The target is a DUF3105 domain-containing protein from Myxococcia.

Target sequence: MRWLVLVLAACGDSIGPRELHYDLGTCGVVDILDEEFGEHVPQATVIEWSTNPPASGPHFPLWAAWDRSYETLERGFWLHNAEHGAIILTYRCDEGCAPEIAQLEDVVRGFPVDPMCETPVKHRALVVNDPQLPDGVPFAAIAWGVTYAATCVDPVALAQFHRDFYARAPENFCADGAGLGGTPIE

Starting binder: VLPSRWRRYGYTKFKKLTFSPEKVEALKAWLRERAEDANEDDAEQARYRLRMLEERGKLEVPV

Predicted complex (target, then binder):
Amino acid sequence: MRWLVLVLAACGDSIGPRELHYDLGTCGVVDILDEEFGEHVPQATVIEWSTNPPASGPHFPLWAAWDRSYETLERGFWLHNAEHGAIILTYRCDEGCAPEIAQLEDVVRGFPVDPMCETPVKHRALVVNDPQLPDGVPFAAIAWGVTYAATCVDPVALAQFHRDFYARAPENFCADGAGLGGTPIE
Amino acid sequence: VLPSRWRRYGYTKFKKLTFSPEKVEALKAWLRERAEDANEDDAEQARYRLRMLEERGKLEVPV
Repeated sequence: MRWLVLVLAACGDSIGPRELHYDLGTCGVVDILDEEFGEHVPQATVIEWSTNPPASGPHFPLWAAWDRSYETLERGFWLHNAEHGAIILTYRCDEGCAPEIAQLEDVVRGFPVDPMCETPVKHRALVVNDPQLPDGVPFAAIAWGVTYAATCVDPVALAQFHRDFYARAPENFCADGAGLGGTPIE
Repeated sequence: VLPSRWRRYGYTKFKKLTFSPEKVEALKAWLRERAEDANEDDAEQARYRLRMLEERGKLEVPV
């Protein structure tokens, strides 16, 4: 897809035309995608997104409470968080990855505090177990319309992904979500 | 005039959020930087919000 995807995605952070597919650090690749309409669908719905992981498109009416680490959270919830401007840090650990999960949580702790948020919410960020990540992609980061797919955790790259894509979403505001479990990232 | 992205997404209802004066100044600074974003959808949204914040002291959000 090389035609004028640039019409939407080329309006990114840089002066001039923006790359839509590029390496970020040595762990992973950013893909800036065509945004899909964010229709609300019932929670029992099996949603078929055009990409894996998804970064836009149909999702559930509720979103999840911010700044938490989730061992279980359906994609339909956290895709709604992305529509509100979140950064979603995801992992799939076939053999366990407690050190990497801790690194992702530390990355969230290092994000700038968002002046739009009310205490105790600070970051509009989640860390989420995503068992549907493709084979060979144990880690990902999601912003609305943007994916970062990675083979390892690179905190510097994730901080840059946040600078580039945080709070760049159609709804873009900080209101806390539903209590769907998870552990606060303090 | 509403941001183009909000019109394309079909947003028709909005609420206005108020903030302490200190928070308003932090939000203005943040929005000024975003108003120069290379992504025109994000820049337009930021300019609209900055104008509302400067004129009315409130941040407008879709509902």

Every structure and outcome described here comes from computational prediction, not from measurement.

The first variant changes the binder's L to A at position 27 and P to D at position 62, and predicted binding is much weaker. L27, in helix 2, packs against the target's P115 and M116, while P62, in strand 2, lies against target E171. The variant has no reliable pose, but alanine probably leaves a hydrophobic gap, and aspartate may be repelled by the glutamate. The starting design remains the baseline.

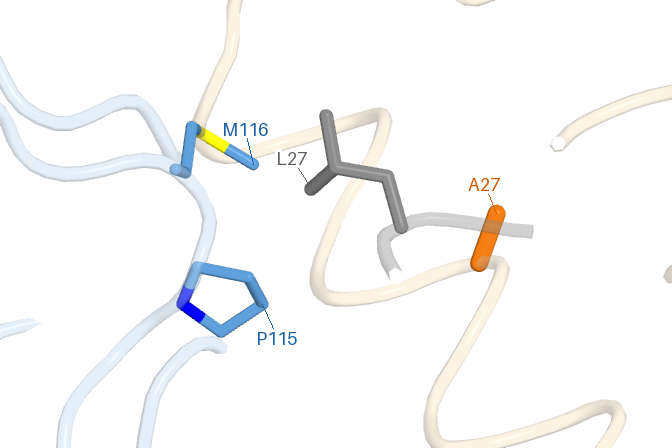
L to A at position 27 is overlaid on the earlier pose near P115 and M116, with the old side chain gray, the new one orange and target residues blue. In every panel, a dashed line is a polar contact in that particular model; only those that persist from model to model count as bonds in the text.

With Q to L at position 45 and R to T at position 49, both in helix 3, predicted affinity falls. Q45 hydrogen-bonds to the target's N172 and the backbone of A169 and P170, and R49 to the backbone of N172. The new pose is uncertain, though leucine cannot make such bonds and threonine may be too short. Neither substitution is kept.

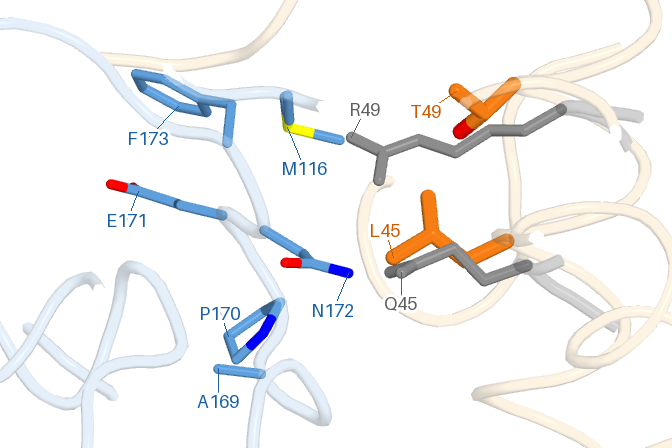
Q to L at position 45 and R to T at position 49 appear with target A169, P170 and N172.

Pairing R to Q at position 5 with L to F at position 59 is predicted to be harmful. R5, in helix 1, forms a salt bridge with target E35 and rests on A169 and P170; L59, in strand 2, touches target M116. Lost charge or added bulk could be responsible, but no dependable pose emerges to distinguish them. The baseline stands.

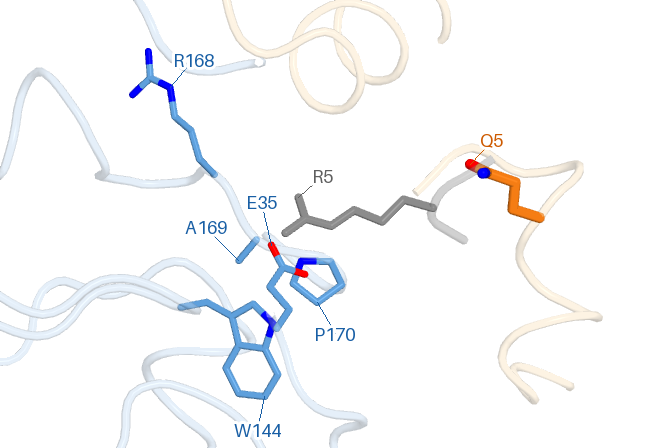
R to Q at position 5 is overlaid on the earlier pose beside target E35, A169 and P170.

Next come Y to F at position 11 and Q to E at position 45, and predicted affinity rises sharply. Loop residue 11 still packs on the target's P170 and E171, so its hydroxyl seems dispensable. E45 gives up the glutamine's hydrogen bonds and only grazes target N172. The binder shifts: its Y9 gains packing on target E35 and its V63 on target F173, while its R5 loses the salt bridge and packing. These contacts do not clearly explain the gain or assign it to either substitution. This variant becomes the baseline.

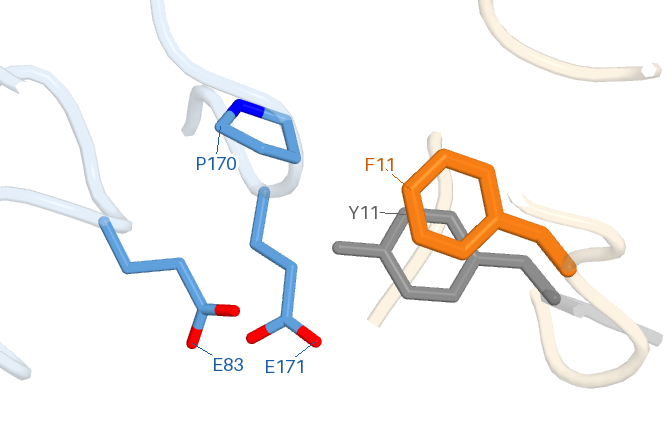
Y to F at position 11 is shown with target P170 and E171.

R to K at position 34 and A to I at position 35, both in helix 2, make predicted binding much weaker. R34 hydrogen-bonds to the target backbone at Y166 and A167 and packs on R168. Lysine loses these contacts yet keeps a positive charge near R168, plausibly leaving repulsion without compensation. Position 35 makes no steady contact either way. Although binder W30 gains packing on target P115 and Y166, the pair is dropped.

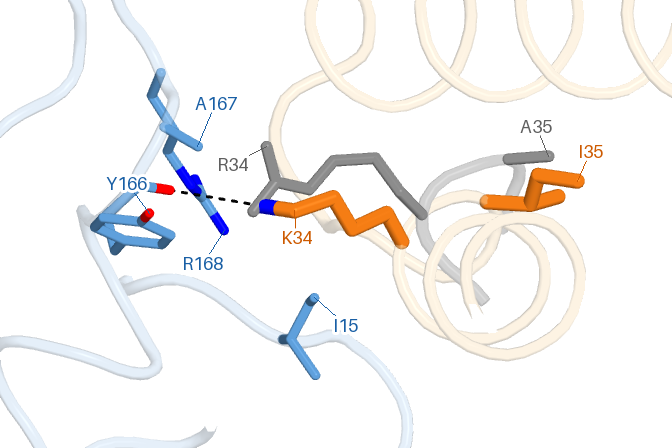
R to K at position 34 and A to I at position 35 appear near target Y166, A167 and R168.

Combining K to V at position 15 with R to K at position 34 lowers predicted affinity steeply. K15, in strand 1, only brushes target F173, so suspicion falls on the loss of R34's backbone bonds. Without a trustworthy pose, that remains an inference. The baseline is unchanged.

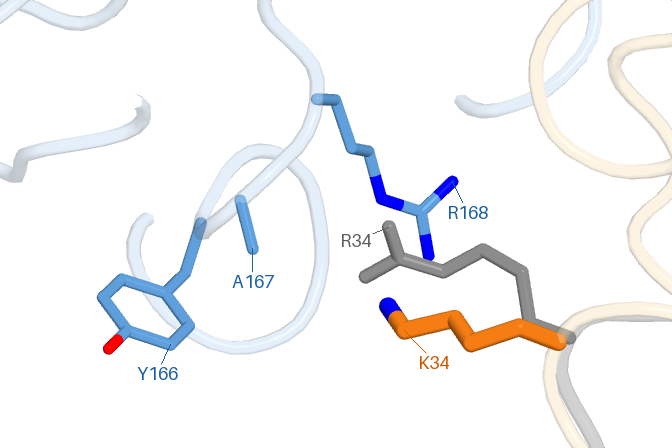
R to K at position 34 is shown beside target Y166, A167 and R168.

For Y to W at position 9 with K to I at position 15, predicted binding is weaker. Tryptophan preserves the packing of helix 1 on the target's E35 and P170 but loses tyrosine's hydrogen bond to E35, suggesting that the hydroxyl matters here. I15 has no steady contact, and binder R49 gains packing on target N172. The variant is set aside.

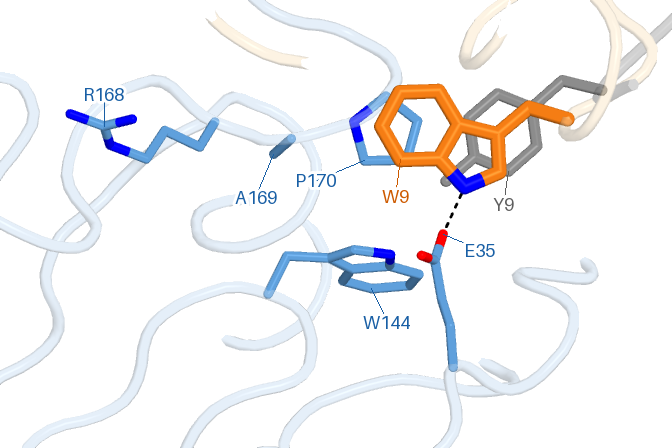
Y to W at position 9 is shown with target E35, W144 and P170.

K to E at position 15 together with F to I at position 19 is predicted to be very harmful. The loop residue F19 lies against target M116, and aromatic rings pair well with methionine. Isoleucine may fit less well, but the pose is unresolved and the charge reversal at position 15 could also contribute. Both are discarded.

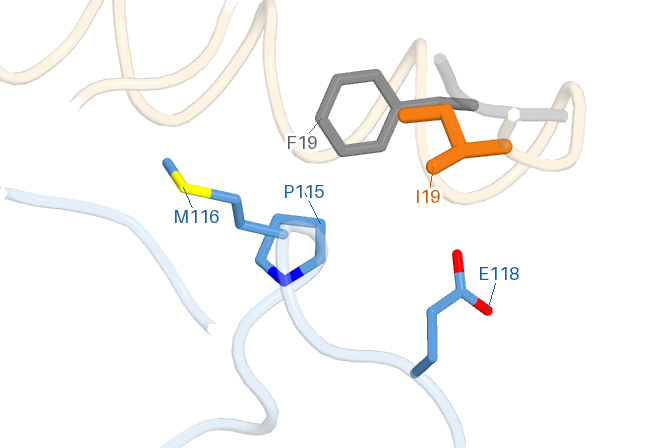
F to I at position 19 is overlaid on the earlier pose near target P115, M116 and E118.

With L to F at position 31 and D to Q at position 42, predicted binding is stronger. F31, in helix 2, just reaches target M116, where leucine had no steady contact. In helix 3, Q42 trades aspartate's salt bridge with target R168 for a hydrogen bond to its backbone, and still packs against it. Binder R5 also bonds to that backbone, and binder W30 gains packing on target D114 and P115, while R34 stops packing on R168. The gain may reflect a better overall fit, with neither substitution isolated. This is the new baseline.

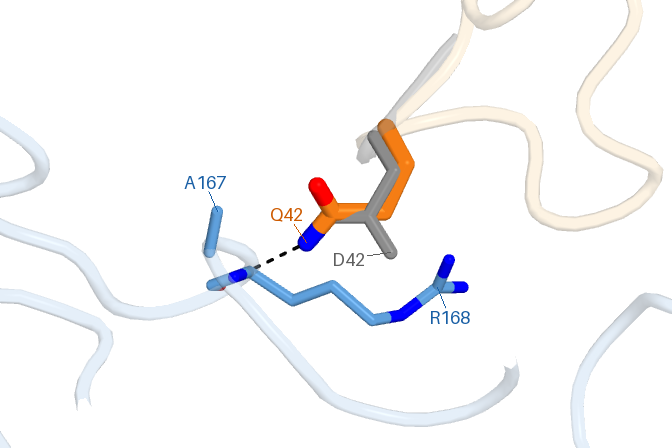
D to Q at position 42 is shown beside target A167 and R168.

Predicted affinity falls sharply with F to E at position 19 and A to I at position 38. The first puts a charge where a ring covered target M116, probably a poor match. The second enlarges a loop residue that had no steady contact. No convincing pose is found, and the baseline holds.

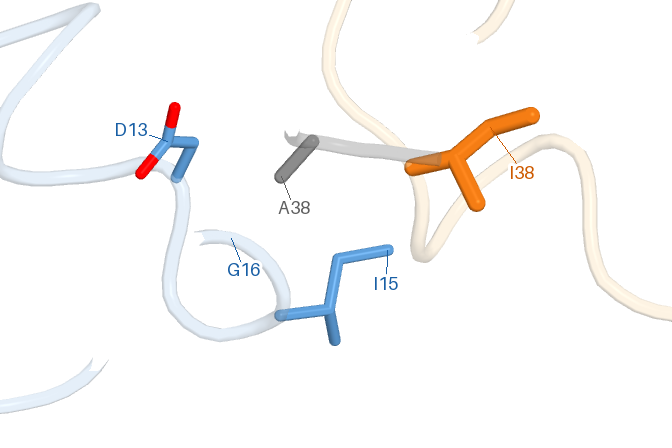
A to I at position 38 is overlaid on the earlier pose near target D13, I15 and G16.

R to M at position 5 and P to Q at position 62 leave predicted binding much weaker. Methionine loses arginine's bond to the target's R168 backbone and its packing on P170, while position 62 stays marginal. The binder shifts, parting its Y9 from target E35 and its F11 from target P170. R5 may help hold this region in place, though losing the rigid proline could matter too. The pair is not retained.

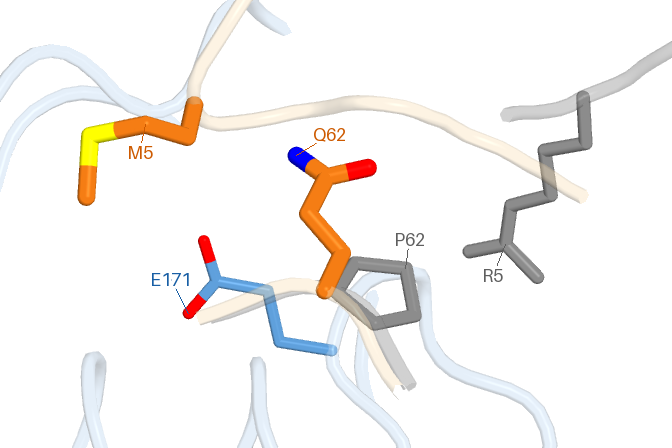
R to M at position 5 and P to Q at position 62 appear with target E171, the old binder overlaid on the new pose.

R to K at position 34 with A to G at position 38 is predicted to be harmful. Lysine only skims the target's Y166 and A167, again failing to reproduce arginine's hydrogen bonds, and G38 lightly touches target S14 and I15. Binder R5 regains its salt bridge with target E35, while binder Y9 loses packing there. The baseline stays.

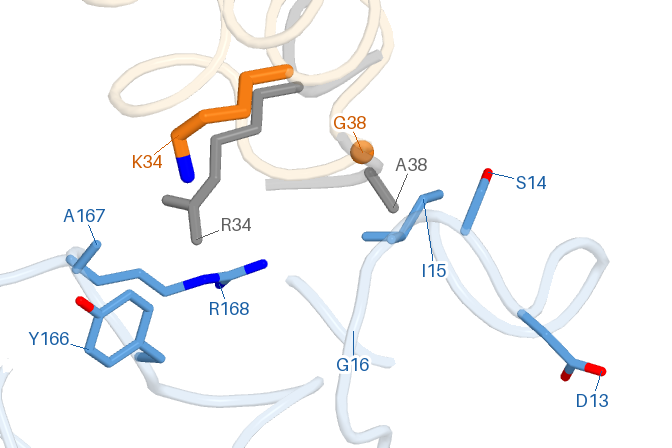
R to K at position 34 and A to G at position 38 appear with target S14, I15, Y166 and A167.

F to K at position 31 plus Q to G at position 42 brings a large fall in predicted affinity. Lysine puts a charge near the target's hydrophobic M116, and glycine removes the side chain that meets target R168 and may loosen helix 3. Either could contribute, as the pose is unreliable. Neither is adopted.

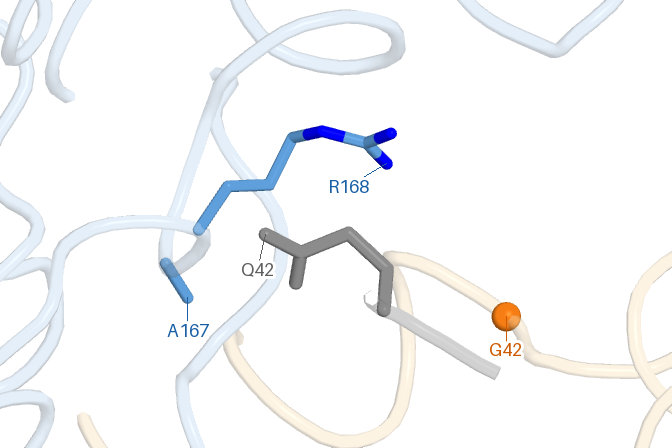
Q to G at position 42 is overlaid on the earlier pose beside target A167 and R168.

Predicted binding is far weaker with K to F at position 23 and R to Y at position 34. K23, in helix 2, hydrogen-bonds to the target backbone at P115 and C117 and packs on E118. Both flexible, positively charged donors become rings, which probably cannot reach the same backbone oxygens. The variant lacks a credible pose and is dropped.

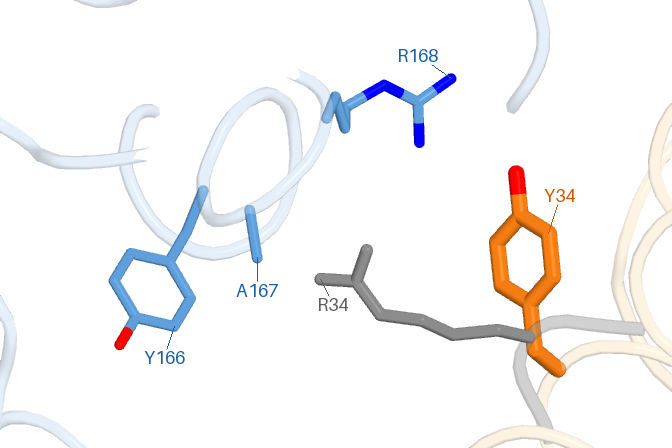
R to Y at position 34 is overlaid on the earlier pose near target Y166, A167 and R168.

Y to Q at position 9 with V to K at position 61 is predicted to be strongly harmful. Glutamine removes the ring that packs on target E35 and P170, and lysine adds charge where strand 2 meets target F173. Poorer packing is a plausible cause, although the pose is uncertain. The baseline is retained.

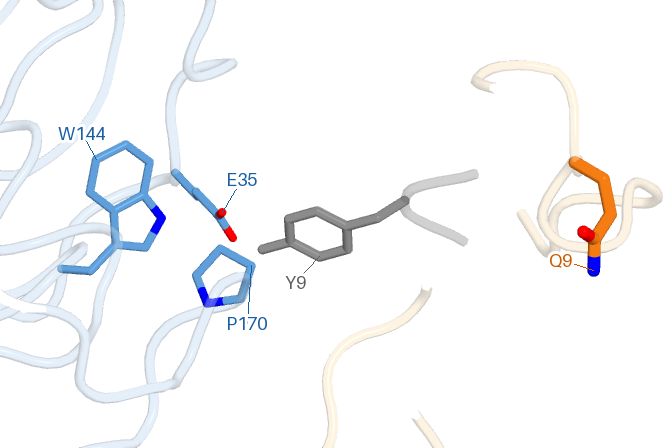
Y to Q at position 9 is overlaid on the earlier pose beside target E35, W144 and P170.

With R to M at position 5 and L to V at position 27, predicted affinity falls steeply. M5 again has no steady contact, while V27 still packs on target P115 and M116. Binder V1 gains target P170, but binder F19 leaves target M116, W30 leaves target D114, and Q42 loses its bond to target R168. The disturbance seems to spread beyond the substituted positions, and the variant is not kept.

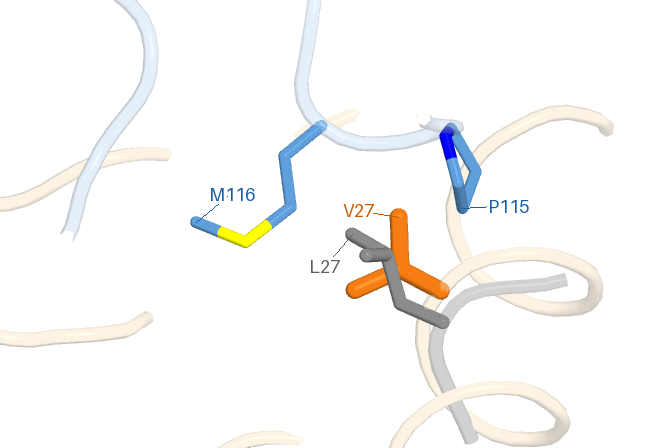
L to V at position 27 is shown with target P115 and M116.

The best design overall carries Y to F at position 11, L to F at position 31, D to Q at position 42 and Q to E at position 45. Its modelled interface is confident, and its predicted binding is much stronger than at the start.

Final binder: VLPSRWRRYGFTKFKKLTFSPEKVEALKAWFRERAEDANEDQAEEARYRLRMLEERGKLEVPV

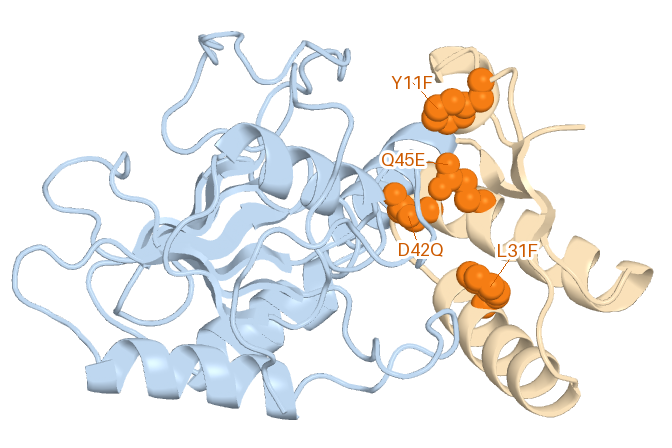
The final complex shows the target in pale blue and the binder in pale orange, with substituted side chains as orange spheres.

The predictions favor a binder that combines hydrophobic packing with hydrogen bonds to the target's loop backbones, though paired substitutions make each position's role an inference. The target's P115 and M116 suit large nonpolar side chains, supplied by binder F19, L27 and W30, with F31 at the edge. Target P170 suits the rings of binder Y9 and F11, with Y9's hydroxyl reaching target E35, and target F173 is met by valines at binder positions 61 and 63.

Long polar side chains serve the target backbone: binder K23 at P115 and C117, R34 at Y166 and A167, R5 and Q42 at R168, and R49 at N172. Binder D37 pairs with the charge of target R168. The predictions argue against shrinking or charging the residues around target M116, removing binder Y9's ring or hydroxyl, and replacing binder R5 or R34, even with lysine in the case of R34.